The target is a four-helix bundle protein from an Oscillospiraceae bacterium: MLKCIRGDIVKENKLIELSMDFSVSVLNAVDSIKGHYALINQIERSATSIGANIHEANYAQSKADFISKLQIALKETYETEYWLELFQKAGFLNEVTTKALLNQCGTIRRLLIASVNTAKNNK

The starting design is a 68-residue minibinder: REEIIRLILQGGEENATKALKLMRGMSREEAEEVVEEARRIAKERGLKEAEYYIIVIEFNLGMLFLPD

Backbone model:
């Protein structure tokens, strides 16, 4: 007989995967920047906070907590987009890299908005 | 699971329903509704938007068991 399939599927959510990939992409993109360490710390914090809060939403104890974690992640997407634009205009990141990162961030933002709206409408 | 999304959009309704049930324990009726909406979105707005719809539904399923 076939063995039972292991059932830990919570960790394989696509939104979690996209946000982890984005965090790694930002970390890799800033790795070559020399100096400006306070600003680099800011973009690293905001970018990785997106995924951290999405992850925490899966462990929410209430629907309100779930929505709250996602709204925090959403706020961090807007902050991260600001840093990405600043880094490009300051010459820390090139236009091609910035556009790719903004596209990844924008996809996550749209999914977060839709997820929050779905959660608010489902009681 | 990109393969599950592809099956939903290309395969028959029964295969897509099975995939959704395996992923999240969704009822057959709920899975059929999601498949029909995803196909409508794909026809009207494209496959990418249909994929986004599925991702959101999948992510929100765990919330259904939480208290308000």
């Amino acid at each position: 007989m076939l063995k039972c399939i292991r059932g830990d599927i919570v960790k394989e959510n696509k939104l979690i995967e996209l946000s982890m990939d984005f965090s790694v992409s930002v970390l890799n993109a800033v790795d070559s920047i020399k100096g400006h360490y306070a600003l680099i710390n800011q973009i690293e914090r905001s970018a990785t906070s997106i995924g951290a809060n999405i992850h925490e939403a899966n462990y929410a104890q209430s629907k309100a907590d779930f929505i709250s974690k996602l709204q925090i992640a959403l706020k961090e997407t807007y902050e991260t987009e600001y840093w990405l634009e600043l880094f490009q205009k300051a010459g820390f990141l090139n236009e091609v890299t910035t556009k790719a990162l903004l596209n990844q961030c924008g996809t996550i933002r749209r999914l977060l908005i839709a997820s929050v709206n779905t959660a608010k409408n489902n009681k | 699971r990109e393969e599950i999304i592809r099956l939903i959009l290309q395969g028959g309704e029964e295969n897509a329903t099975k995939a959704l049930k395996l992923m999240r324990g969704m009822s057959r009726e709920e899975a059929e509704e999601v498949v029909e909406e995803a196909r409508r979105i794909a026809k009207e707005r494209g496959l990418k938007e249909a994929e986004y719809y599925i991702i959101v539904i999948e992510f929100n399923l765990g919330m259904l068991f939480l208290p308000d």

The binder meets the site mainly through its fourth helix. Its I55, V56, F59 and M63 cover a largely hydrophobic surface that includes target L15, F66, L70, L111 and A114, while its N60 hydrogen-bonds to target S115. Around this patch, binder R1, E49 and D68 form salt bridges with target E12, R110 and K63, respectively. All structures and binding effects described here are computed predictions, not experimental observations.

Each variant is built on, and compared with, the best design so far, called the reference.

The first change is F to Y at position 59, whose ring lies against target N13, L15, I16, I54, F66 and L70. Predicted binding stays about the same. Y59 keeps those neighbours, reaches target V10 and hydrogen-bonds to the backbone of target I54, while binder Y52 loses its bond to target T107. A polar group must shed water to enter an interface, which may cancel the benefit of its new bond.

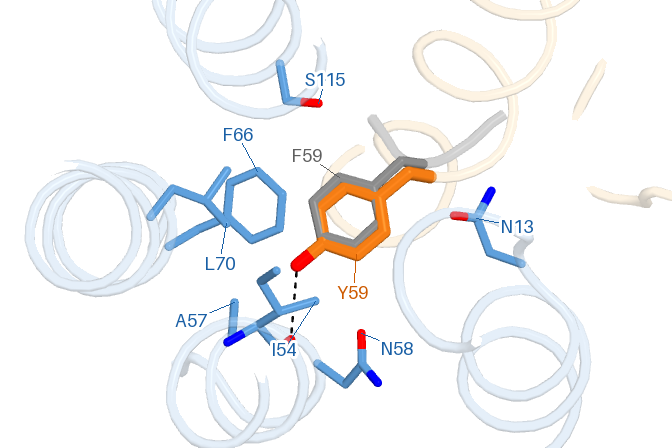
F to Y at binder position 59, near target I54, F66 and L70, with the old side chain gray, the new one orange and target residues blue. The close-ups each come from a single predicted structure, whose polar contacts are dashed; the text goes by what most predictions agree on, which may be fewer bonds.

The next variant combines Y to R at position 52, I to A at position 55 and L to G at position 66. Y52 touches target T107, R110 and L111; I55 touches target K14, L15 and L111; and L66, in the tail, lies along target A60 to K63. Binding is predicted to change little. The binder shifts, R52 sits near the like-charged target R110, and positions 55 and 66 lose packing. New hydrogen bonds from binder E13 and T17 to target N117 and T118 may compensate.

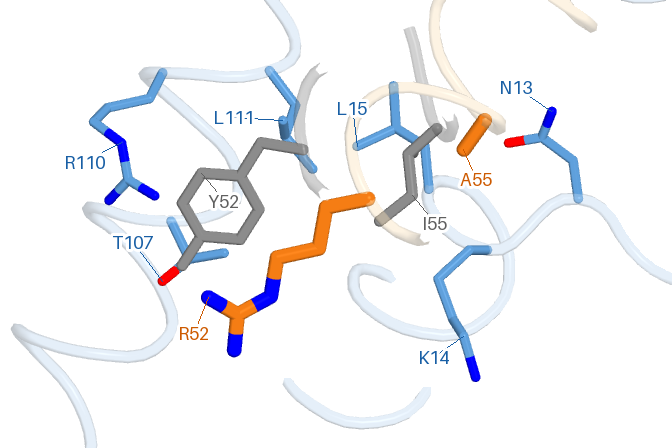
Y to R at position 52 and I to A at position 55, with target K14, L15, R110 and L111.

Y to D at position 52 replaces the ring that rests on target T107, R110 and L111 with a short acidic group. Predicted binding holds steady. D52 forms a salt bridge with target R110 as binder E49 loses its own, so one charge pair seems simply to replace another.

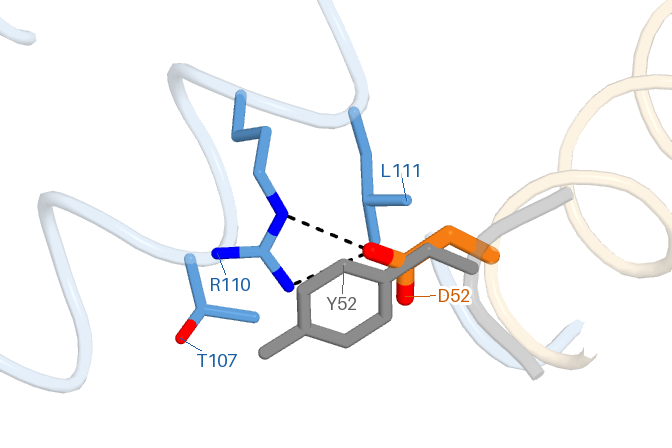
Y to D at position 52, beside target T107, R110 and L111.

Three changes now come together: R to Y at position 24, Y to I at position 52 and D to Q at position 68. R24, on the second helix, grazes target I9, Y52 hydrogen-bonds to target T107, and D68 pairs with target K63. The combination is predicted to diminish binding greatly. No reliable bound arrangement emerges, so there are no contacts to explain the loss.

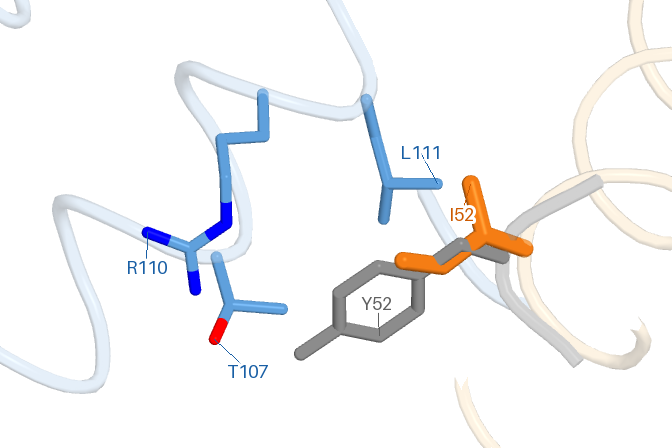
Y to I at position 52, with target T107, R110 and L111.

R to S at position 24 shortens the side chain that brushes target I9. The predicted effect is negligible. S24 has no lasting contact with the target, suggesting that the arginine contributes little in this arrangement.

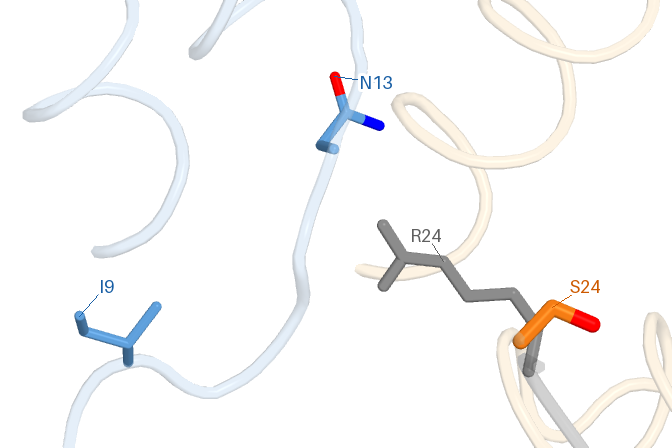
R to S at position 24, near target I9 and N13.

F to L at position 59 removes the aromatic ring from among target L15, I16, I54, F66 and L70. Binding is predicted to remain similar, and the starting design is still the reference. L59 reaches only target N13, F66 and L70, while binder N60 trades a bond to the backbone of target S115 for one to A119. The ring's full bulk appears dispensable.

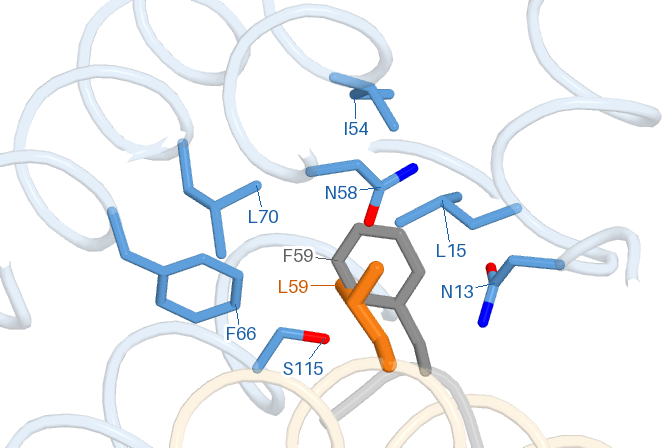
F to L at position 59, among target N13, L15, F66 and L70.

T to S at position 17 takes a methyl group from a second-helix residue with no stable target contact. This is predicted to boost binding greatly, and the variant becomes the reference. The binder repositions: its S17 and K21 hydrogen-bond to target N122 and its E13 to target N117, while its Y52 leaves target T107 and its E49 loses the bridge to target R110. Losing the methyl may let the second helix settle against the target's polar C-terminal end.

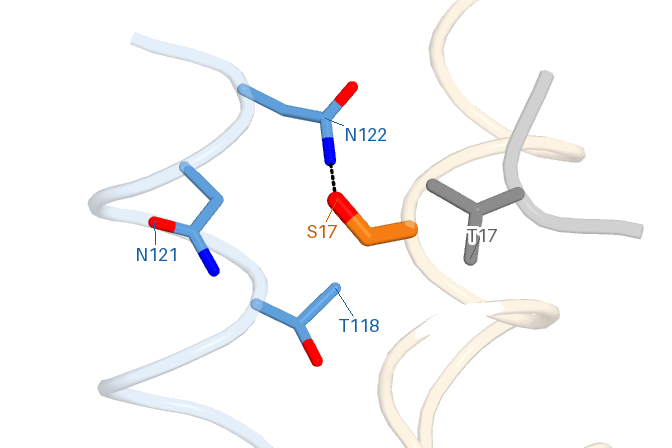
T to S at position 17, with the old binder overlaid on the new pose beside target T118, N121 and N122.

On this reference come E to K at position 13, I to M at position 55 and D to E at position 68. E13 hydrogen-bonds to target N117, I55 rests on target K14 and L111, and D68 pairs with target K63. Together the changes are predicted to diminish binding sharply. The binder cannot be placed with confidence, and the loss cannot be assigned to any one change.

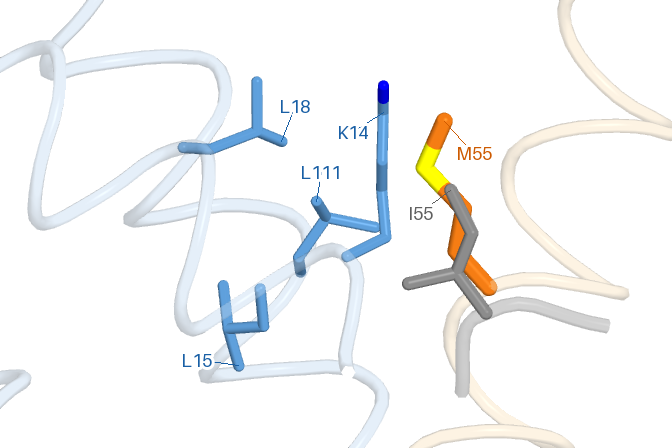
I to M at position 55, with target K14, L15, L18 and L111.

M to F at position 63 puts a rigid ring where a flexible chain touches target K63, F66 and A119. Predicted binding is essentially unchanged. F63 also reaches target I67, N122 and K123, but binder V56 loses target T118 and binder N60 loses its bond to target A119. The gains and losses may balance.

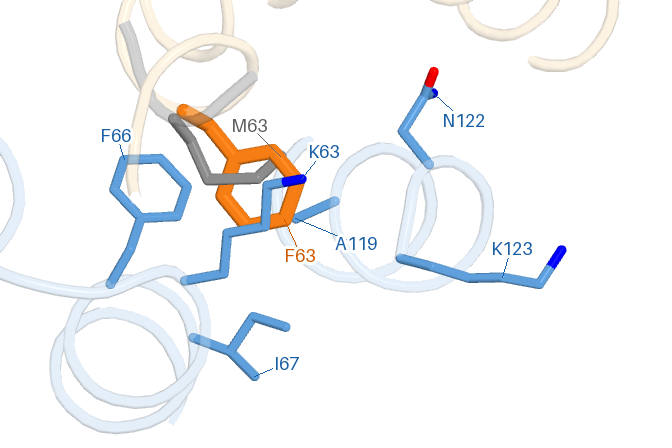
M to F at position 63, among target K63, F66, I67 and A119.

V to T at position 56 swaps a methyl for a hydroxyl in a residue lying against target A114, S115 and T118. The change is predicted to diminish binding substantially. T56 keeps target A114 and S115 but loses T118. Since the two side chains are similar in shape, the likely cost is burying a hydroxyl that finds no hydrogen-bond partner on the target.

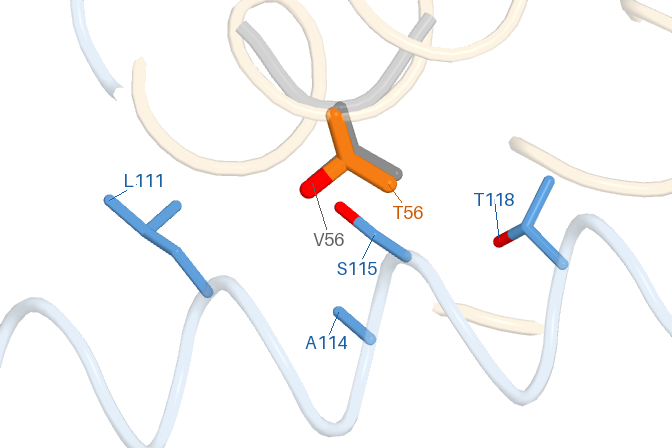
V to T at position 56, facing target A114, S115 and T118.

D to V at position 68 replaces the terminal residue that pairs with target K63. This is predicted to diminish binding strongly. V68 makes no lasting contact, and binder S17, K21 and R24 lose hydrogen bonds to target N122 and K123. The salt bridge may therefore help hold this whole end of the interface in place.

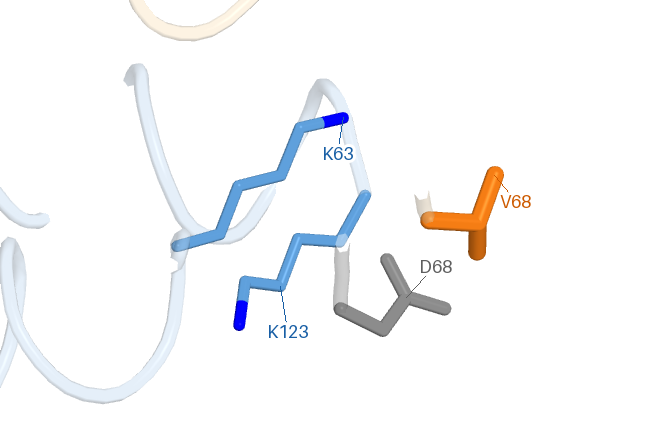
D to V at position 68, near target K63 and K123.

E to K at position 13, now alone, reverses the charge of the residue bonded to target N117. It is predicted to diminish binding by a wide margin. K13 finds no stable partner, and the binder shifts, regaining its earlier contacts with target T107 and R110 while losing bonds to target N122. Glutamate probably helps seat the second helix, and its replacement could account for the earlier triple variant containing K13.

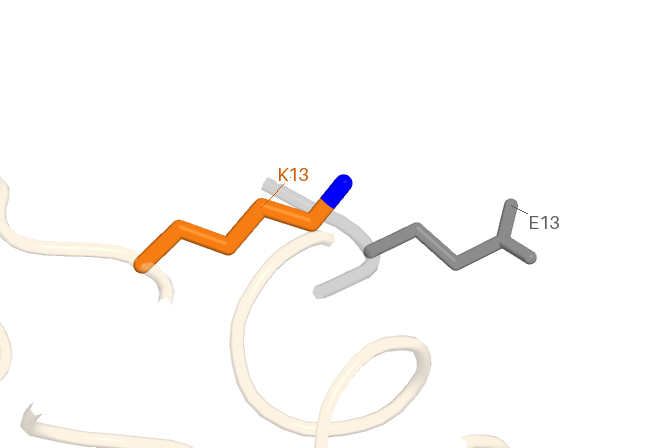
E to K at position 13, with the old binder overlaid on the new pose and no target residue near enough to draw.

F to T at position 59 puts a small polar residue in place of the ring touching target N13, L15, I16, I54, A57, F66 and L70. The change is predicted to boost binding and joins S17 in the reference. T59 touches only target L15, but binder E58 now meets target N13 and bonds to the backbone of target K14, while binder N60 bonds to the backbone of target S115. A smaller residue may let its neighbours approach more favorably, so a side chain's own contacts are an incomplete guide to its worth.

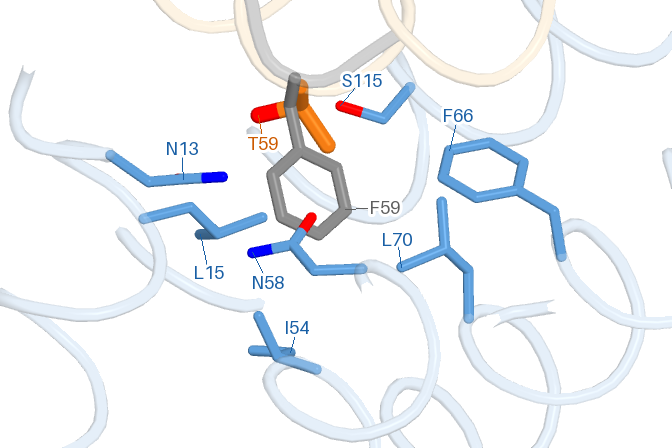
F to T at position 59, with target N13, L15, F66 and S115.

The next variant carries E to K at position 13, Y to K at position 52 and Y to F at position 53. E13 bonds to target N117, Y52 bonds to the backbone of target R110 and touches L111, and Y53 grazes target A114. The set is predicted to diminish binding. The new residues make marginal contact at most, and binder K21 and R24 lose contacts with target N122. This resembles the effect of K13 alone, though the other changes may contribute.

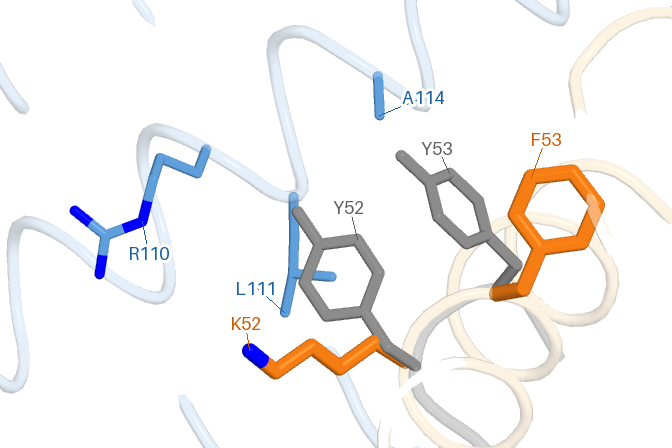
Y to K at position 52 and Y to F at position 53, beside target R110, L111 and A114.

M to F at position 63 returns, now alongside T59, with the methionine touching target K63, F66, A119 and N122. Here it is predicted to diminish binding greatly. The binder moves, F63 touches only target N58 and F66, and binder S17 and K21 lose their bonds to target N122. The ring tolerated alongside F59 apparently fits this reference differently.

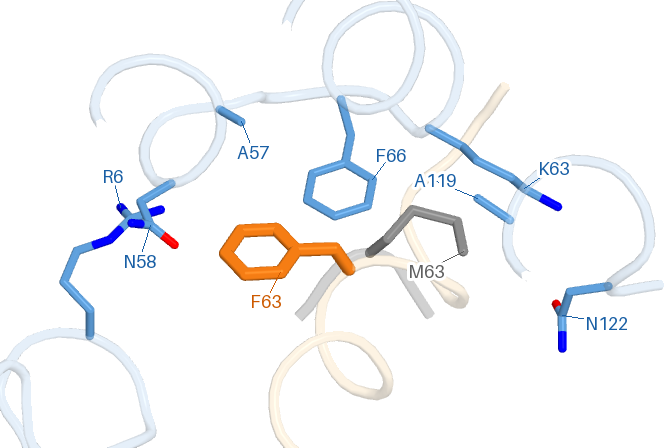
M to F at position 63, with target N58, K63, F66 and N122.

Another variant combines Y to R at position 52, V to M at position 56 and L to I at position 64. Y52 contacts target R110 and L111, V56 sits against target A114, S115 and T118, and L64 skims target K63 and N122. These changes are predicted to diminish binding severely. M56 keeps the same neighbours, but binder N60 loses target A119 and binder M63 loses target N122. The longer side chain at 56 might wedge the helices apart, although it is not tested alone.

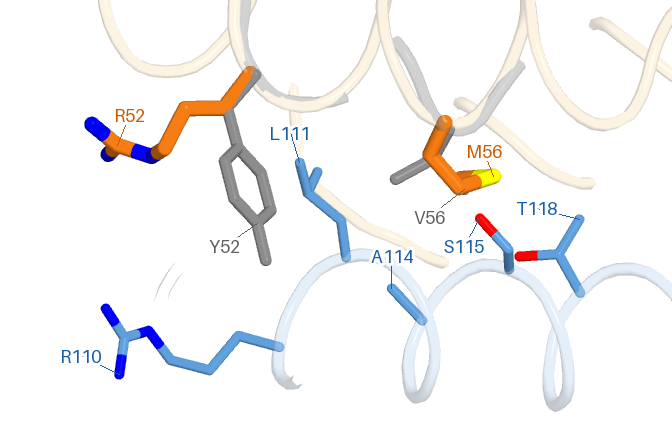
V to M at position 56 and Y to R at position 52, with target L111, A114, S115 and T118.

Next come R to E at position 45, Y to P at position 52 and M to F at position 63. R45, on the third helix, has no regular target partner, Y52 contacts target R110 and L111, and M63 touches target K63, F66, A119 and N122. The combination is predicted to boost binding, and all three changes enter the reference. E45 stays out of contact and P52 only grazes target L111, while F63 keeps the methionine's neighbours and adds target I67 and K123. Since F63 alone is unfavorable on the same reference, one or both companions presumably help accommodate it, but the contacts do not show how.

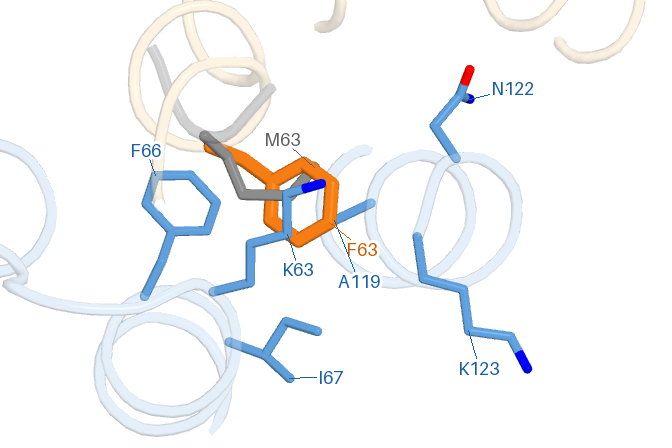
M to F at position 63, with target F66, I67, A119, N122 and K123.

N to H at position 60 enlarges a residue that bonds to the backbone of target S115 and A119 and touches T118. The change is predicted to diminish binding greatly. H60 keeps those bonds and reaches target F66, but binder S17 and R24 lose bonds to target N122, and binder F63 loses target I67. The ring may be too bulky for the surrounding contacts to survive.

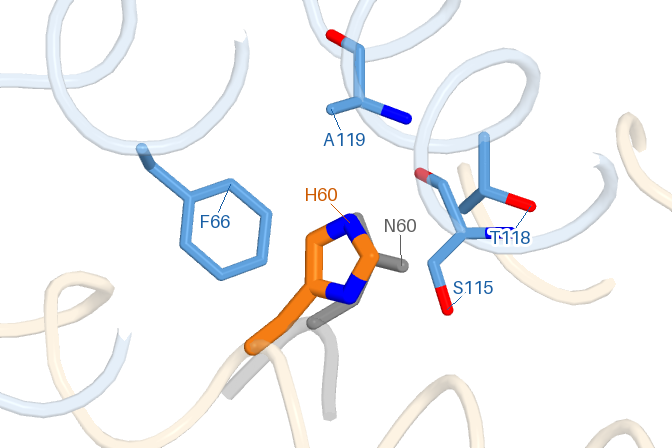
N to H at position 60, among target F66, S115, T118 and A119.

A further variant has R to Q at position 24, E to F at position 36 and I to Q at position 55. R24 touches target N122 and bonds to its backbone, E36 has no lasting contact, and I55 covers target K14, L15 and L111. The trio is predicted to diminish binding sharply. Q24 keeps the backbone bond and F36 brushes target I9, but Q55 retains only target K14, and binder E58 loses target N13 and K14. Uncovering the two leucines is a plausible cause, though the changes are not separated.

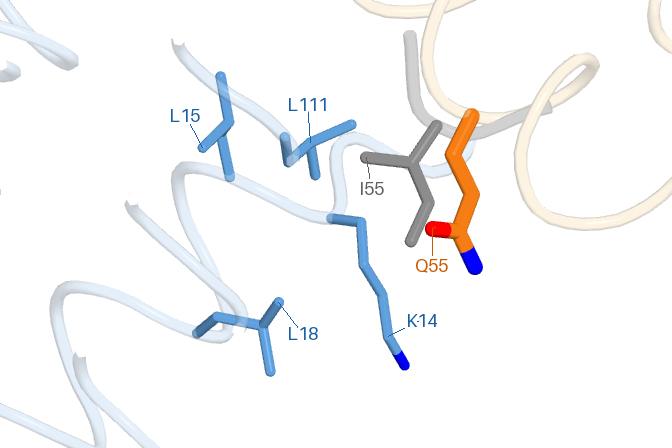
I to Q at position 55, beside target K14, L15, L18 and L111.

The best design overall therefore carries T to S at position 17, R to E at position 45, Y to P at position 52, F to T at position 59 and M to F at position 63. Together these are predicted to boost binding greatly over the start, with a confidently modelled interface.

Its sequence is: REEIIRLILQGGEENASKALKLMRGMSREEAEEVVEEARRIAKEEGLKEAEPYIIVIETNLGFLFLPD

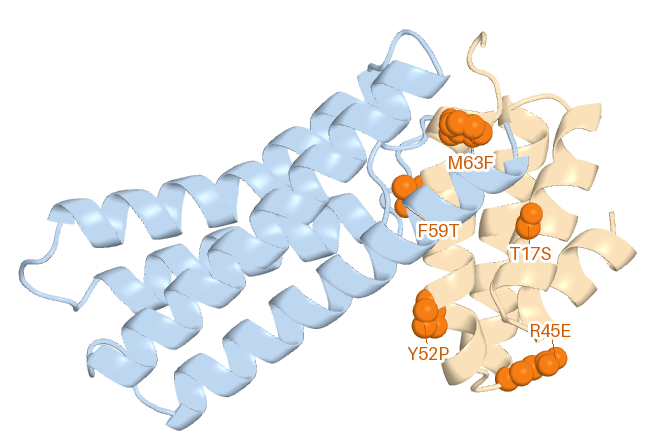
The whole final complex, with the target pale blue, the binder pale orange and side chains that differ from the start as orange spheres.

Against this target, the predictions favor a fourth helix with hydrophobic side chains of well-matched size. Binder I55 covers target L15 and L111, and a compact, nonpolar V56 meets target A114 and T118. Threonine does better at 59 than the original ring, with neighbouring E58 and N60 bonding to the target backbone. Binder F63 fits against target F66, I67 and A119, but is favored only in the company of E45 and P52. Position 52 itself does not need an aromatic ring.

Around this core, the predictions favor polar anchors: a small S17, supported by K21 and R24, at target N122, and an acidic D68 holding the binder's tail to target K63. They argue against lysine at binder position 13, a buried hydroxyl at 56, a bulkier histidine at 60 and loss of the charge at 68. More generally, they disfavor extra local packing that costs the second helix its hold on the target's C-terminal end.